A methionine, long and flexible, stood out on this target's helical binding site amid a stretch rich in leucine and alanine. The target was the SMODS and SLOG-associating 2TM effector domain-containing protein from Sphingobium yanoikuyae, and the design was a 65-residue minibinder that laid two helices against it.

Target sequence: MTDGDFPRLVRDEQRYSDSLSKSHLPAARARYDYLLERRDKIQDQLRIGAMAVNAASLLGVLTALGTNLVSQSKFGVSISDLAYSAACFMLGTILAGAGAVIESWRVPGEAAEQFDRLSREESLRASLDTELNDLNRAQFIDQRDYLHELPPADFGYSLPAAWATTFAYGAWLAGMIMPLWRLSAMIKWLN

Starting binder: MSLEDLKEFLAYLEGKEKEYKKLEAKVKKEDSEDAKVILKLIKMARVINQFLIDWTEEEIAAKES

This is the structural model for those sequences.
Amino acid sequence: MTDGDFPRLVRDEQRYSDSLSKSHLPAARARYDYLLERRDKIQDQLRIGAMAVNAASLLGVLTALGTNLVSQSKFGVSISDLAYSAACFMLGTILAGAGAVIESWRVPGEAAEQFDRLSREESLRASLDTELNDLNRAQFIDQRDYLHELPPADFGYSLPAAWATTFAYGAWLAGMIMPLWRLSAMIKWLN
Amino acid sequence: MSLEDLKEFLAYLEGKEKEYKKLEAKVKKEDSEDAKVILKLIKMARVINQFLIDWTEEEIAAKES
């Protein structure tokens, strides 16, 4: 690297920094951050929903089993059909809970990565205001190259947590099929 | 999840625990093989619900600290 190359690199980085502050890149960054936050909120809402419907259905099925047993009243639904439904709803609750645990493990790792990137960007920006000698020049080039070679920040979608939520709703649907099928058959016989 | 959402969910889970206790007491009075199966299912459901209560309480504590 020649002495003429380094002043050009500093000017190029200053132009890049200035263009970021004066362009619509801040608005695009804000839109990106909003979409990430909305995605995470939707996933949380879906996960809590899966927990709630499975837990409510589980209590409902177990109440029906207990009522059938205590009152000696039978509505044509066998204990094994409702036990199958109870097992499905238990599985759905467990899957949604596992998704919550997986998500709680993911967040600290991504926060640590984001802090490291922010710290390096602030250090590079501080270097732009400094009179640079040969040592500082090497550090500036190393940090600049490192930051420009990084892939875009990946606030990774937690795929295992999303599949756990999906399977939790699947378990809920499987548990609902048996009671609904029996009920529709009973309605047919009454007509 | 917001702190208020977690507190609402905890209240929901604690309400479920109360309902499970009532149901368990009713089923315990029956002396049949079906009652034994249903009682096992209720006890398993209570274990799962207690785990969710514990997890939710830990999340609330983390957000309040």

All structures and outcomes here were computed, by judging predicted interfaces, and none was measured. Each step mutated the incumbent, meaning the best binder so far, and was compared with it.

Step 1 was E19Y/I48L. On the binder's first helix, E19 had rested on target L59, and on its second, I48 had touched target M90, T93 and I94. With the pair introduced, what we saw was looser predicted binding, so it was dropped. Y19 kept its contact and added a hydrogen bond to target T63, while L48 lost target T93. Binder F9, K16 and L23 also lost contacts, though L23 gained target G66, suggesting that the first helix had shifted unfavorably.

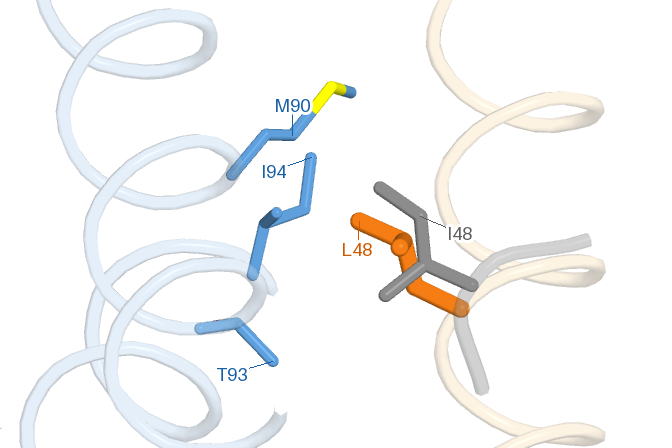
I48L beside target M90, T93 and I94, with the old side chain gray, the new one orange and target residues blue. Only one of the repeated predictions is pictured each time, with dashes for its possible hydrogen bonds; the description keeps to bonds found in a majority of the models.

Step 2 tried Y12F/L41A/A45V. Y12, on the first helix, had hydrogen-bonded to the target backbone at A52 and A56. On the second, L41 had met target L62, A83 and M90, and A45 had met target L58. Taken together, the mutations appeared to disfavor predicted binding strongly. The binder could not be placed reliably, so I could only guess that alanine left a cavity or valine crowded its neighbor.

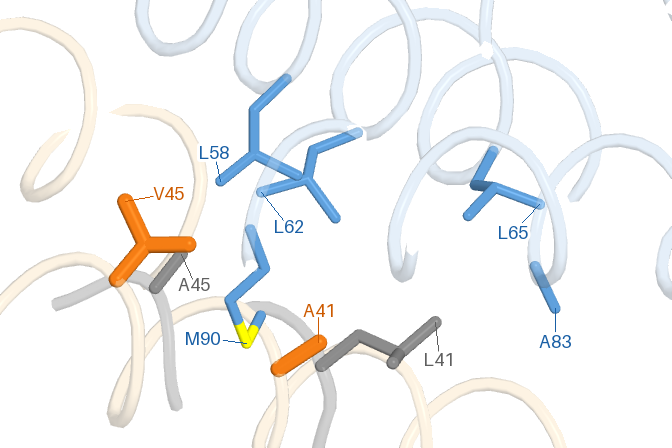
L41A/A45V with target L58, L62, L65, A83 and M90.

Step 3 was Y20K/D34M/W55I. First-helix Y20 had leaned on target L59, while D34 and W55, toward opposite ends of the second helix, had touched target I79 and A100 respectively. Introduced into the incumbent, the set produced a large loss in modelled binding. No trustworthy arrangement emerged, but taking two aromatic rings off such a greasy surface may have been costly.

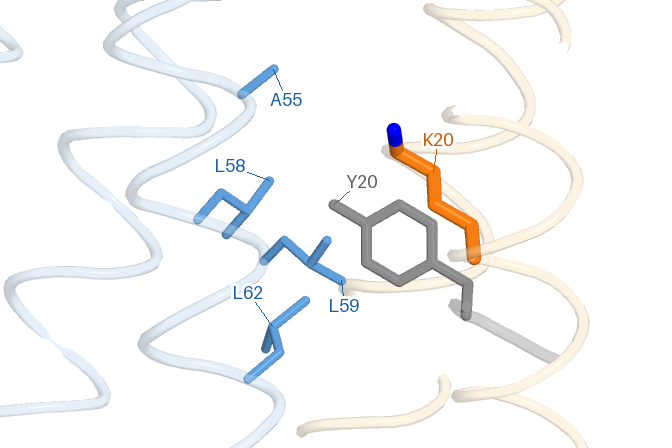
Y20K with target A55, L58, L59 and L62.

Step 4 combined Y12F/L23M/A45S. Y12 had supplied its backbone hydrogen bonds, L23 farther along the same helix had touched target L62 and T63, and A45 had faced target L58. Basically, the trio pushed predicted binding downward. The geometry was uncertain, although a polar serine against leucine was one plausible liability.

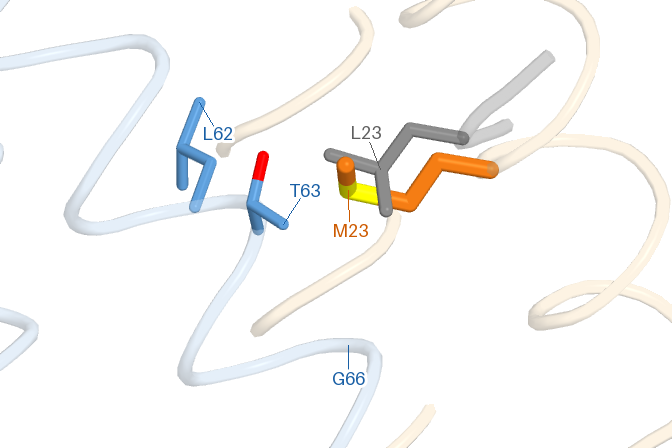
L23M with target L62, T63 and G66.

Step 5 was E30L/I42F. E30, in the loop between the binder's helices, had lain against target L69 and V70, and second-helix I42 had just grazed target L62. Once these went in, we saw much looser computed binding. There was no dependable model to inspect, but the phenylalanine may have needed more room than its position offered.

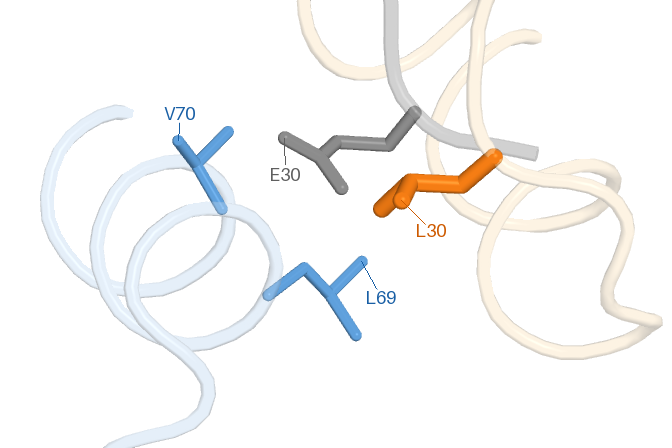
E30L with target L69 and V70.

Step 6 tried I42M/M44V on the second helix, where I42 had brushed target L62 and M44 had contacted target M90. As a pair, they appeared to weigh heavily against predicted binding. The complex was too uncertain to read. Valine is shorter than methionine and less comfortable in a helix, either of which could have mattered.

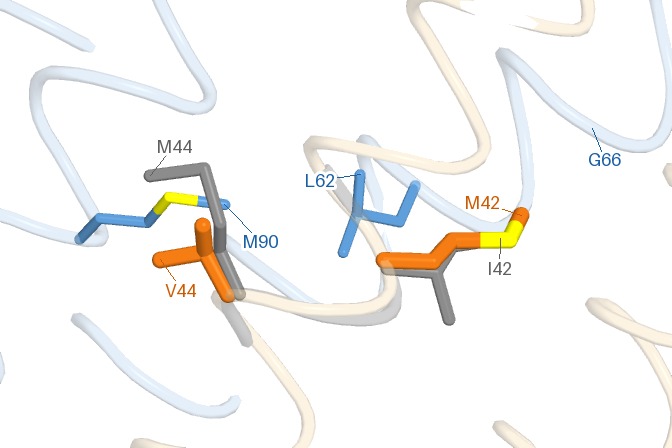
I42M/M44V with target L62, G66 and M90.

Step 7 was L23H/D34S. L23 had covered target L62 and T63, and D34 had sat against target I79. Placed in the incumbent, they produced a large drop in expected binding. The prediction settled on no clear placement, though histidine was conceivably too polar to cover a leucine well.

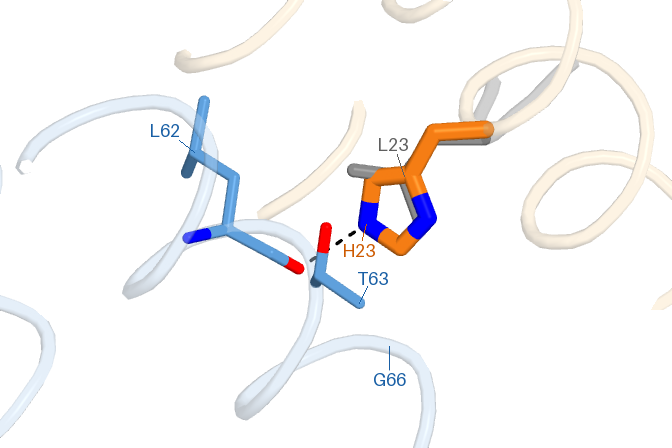
L23H with target L62, T63 and G66.

Step 8 brought in E30M/D34Y/L41M. E30 had touched target L69 and V70, D34 target I79, and L41 target L62, A83 and M90. In short, the combination moved predicted binding down. With the binder's position unresolved, no contacts could explain the result.

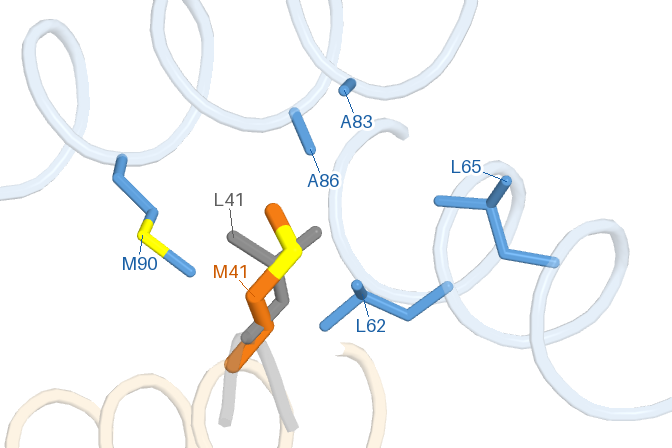
L41M with target L62, L65, A83, A86 and M90.

Step 9, still on the starting design, was Y12F/E30F/L52H. Y12 had bonded to the backbone of target A52 and A56, E30 had met target L69 and V70, and second-helix L52 had scarcely reached target T93 and G97. With these introduced, we saw tighter predicted binding, and this became the incumbent.

F12 now lay on target A52 and A55, and F30 covered target L69 and V70. H52 touched target M51 and T93 and hydrogen-bonded to the latter's backbone, while binder V37 picked up target I79. Nonpolar rings on nonpolar patches made chemical sense, as did a histidine with a partner, but no mutation could be credited alone. Y12F had, after all, also been in two losing sets.

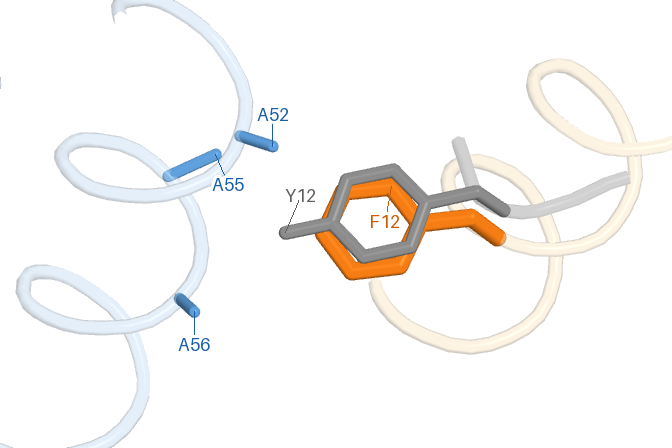
Y12F with target A52, A55 and A56.

Step 10 tried I48W/H52N. In the new incumbent, I48 had touched target M90 and I94, and H52 had engaged target M51 and T93. Taken together, the two appeared to disfavor modelled binding sharply and were discarded. W48 hydrogen-bonded to target T93 but left target M90, and N52 only skimmed target M51. Binder K16 and V37 lost target A55 and I79 respectively. The new hydrogen bonds apparently could not repay the disrupted fit.

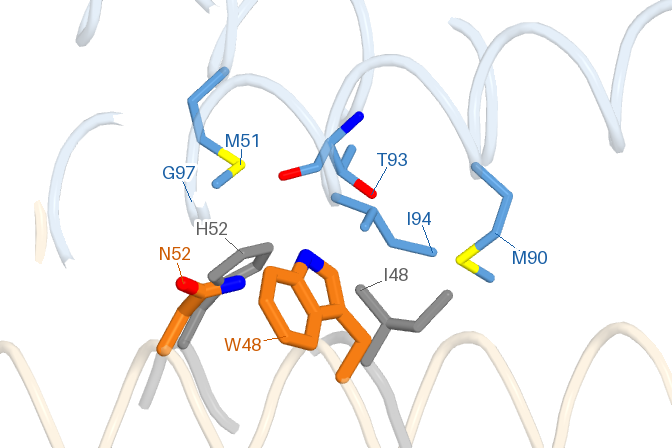
I48W/H52N with target M51, M90, T93, I94 and G97.

Step 11 was F9L/I48L. F9, early in the first helix, had rested on target M51, and I48 on target M90 and I94. Introduced into the incumbent, the pair produced a gain in predicted binding and was carried forward. L48 kept the same partners, while L9 hardly reached target M51. Binder M1 and D5 gained target D44 and I48 respectively, although binder V37 lost target I79 and binder L41 lost target M90. Perhaps the smaller residue at position 9 let the binder's N-terminus settle closer.

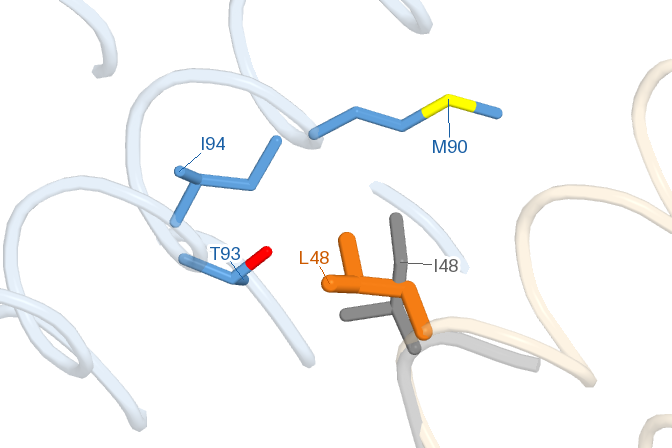
Binder I48L with target M90, T93 and I94.

Step 12 paired Y20V/H52T. Y20 had pressed on target L59, and H52 had held target M51 and T93. Basically, this pushed computed binding far downward. V20 was left at the fringe of target L59, and T52 kept target M51 but lost target T93 and the hydrogen bond. Binder L48 gained target T93, while binder L41 lost target L62. Both replacements were short and beta-branched, and probably lacked reach.

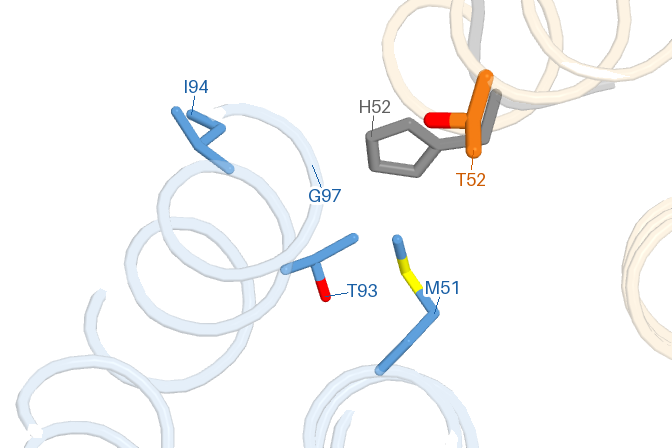
H52T with target M51, T93, I94 and G97.

Step 13 was I38L/E59H, both on the second helix. I38 had sat against target L65 and L69, and E59 had made glancing contact with target S104. When they went in, we saw looser predicted binding, and the incumbent stayed. L38 traded target L69 for L62, and H59 remained peripheral. Binder V37 regained target I79, but binder D5 lost target I48 and binder H52 lost its hydrogen bond. The altered branching may have nudged the whole helix.

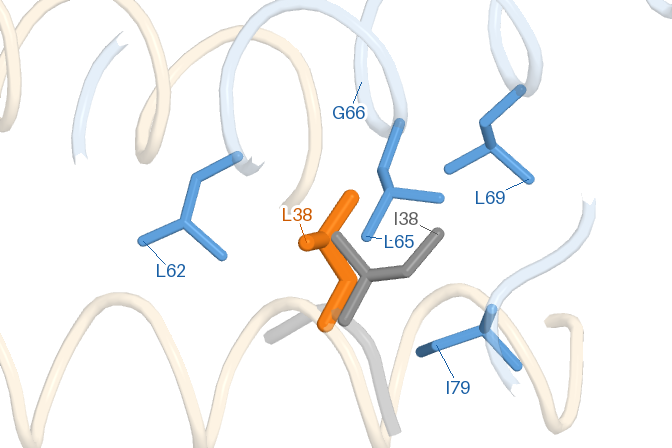
I38L with target L62, L65, G66, L69 and I79.

Step 14 tried K16I/L48I. First-helix K16 had touched target A55 and L59, with a hydrogen bond to the former's backbone, and L48 had touched target M90 and I94. Taken as a pair, they appeared to favor predicted binding, giving a new incumbent. I16 kept only target L59, the restored I48 kept both partners, and binder L41 recovered target M90. Removing a charge from an oily face may have outweighed the lost hydrogen bond, though the reversion could also have contributed.

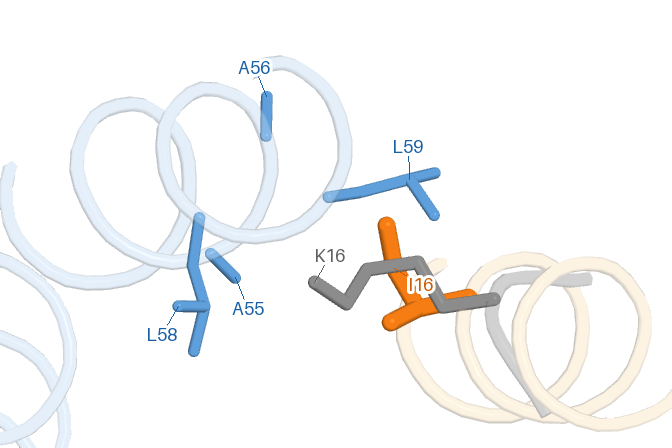
K16I with target A55, A56, L58 and L59.

Step 15 was F30V/S32N, in the binder's loop. F30 had covered target L69 and V70, and S32 had lightly brushed target L69. Introduced into the incumbent, they produced essentially no net change in predicted binding and were not kept. V30 held target L69 but not V70, and N32 stayed marginal, which suggested that the ring's extra reach mattered little.

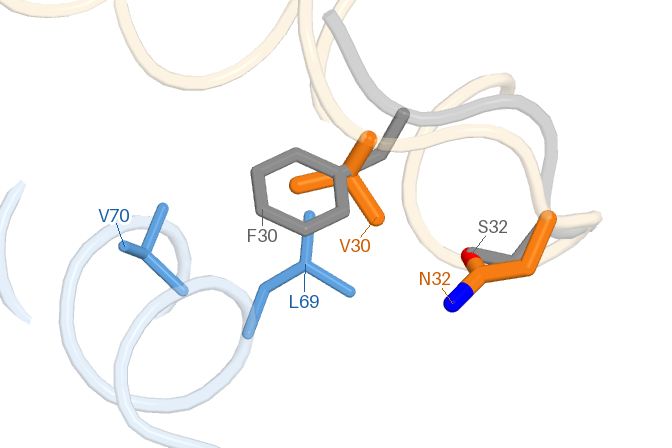
F30V/S32N with target L69 and V70.

The best design overall came from step 14. It carried F9L/Y12F/K16I/E30F/L52H, had a confidently modelled interface, and was predicted to bind far better than the start.

Final binder: MSLEDLKELLAFLEGIEKEYKKLEAKVKKFDSEDAKVILKLIKMARVINQFHIDWTEEEIAAKES

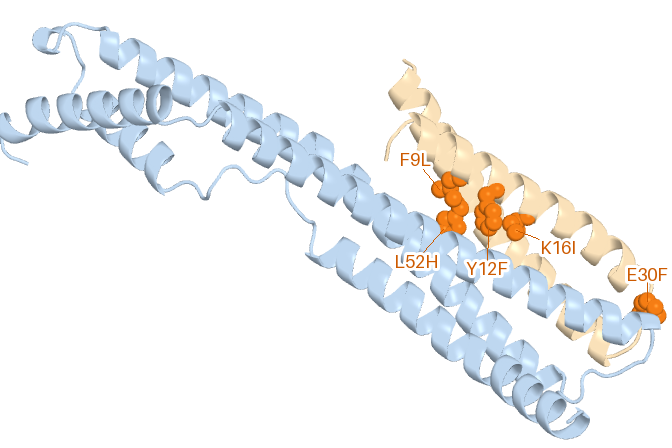
The whole final complex, with the target pale blue, the binder pale orange and side chains that differ from the start as orange spheres.

What the predictions favored was close, mostly nonpolar coverage by both helices, though mutations always came in groups, so each preference was an inference. On the binder's first helix, that meant F12 over target A52 and A55, I16 and Y20 around target L59, and L23 on target L62 and T63. In the loop, either phenylalanine or valine served at position 30, against target L69.

On the second helix, they favored I38 on target L65 and L69, the hydrophobic L41, M44 and I48 around target M90, a small A45 facing target L58, and W55 on target A100 and V101. Leucine was also workable at binder position 48, and position 52 did best with a histidine reaching target M51 and T93. They went against sets that shortened binder Y20, L41, M44, H52 or W55, put large rings at 42 or 48, or made 23 or 45 polar, and they did not reward hydrogen bonds gained at the expense of packing.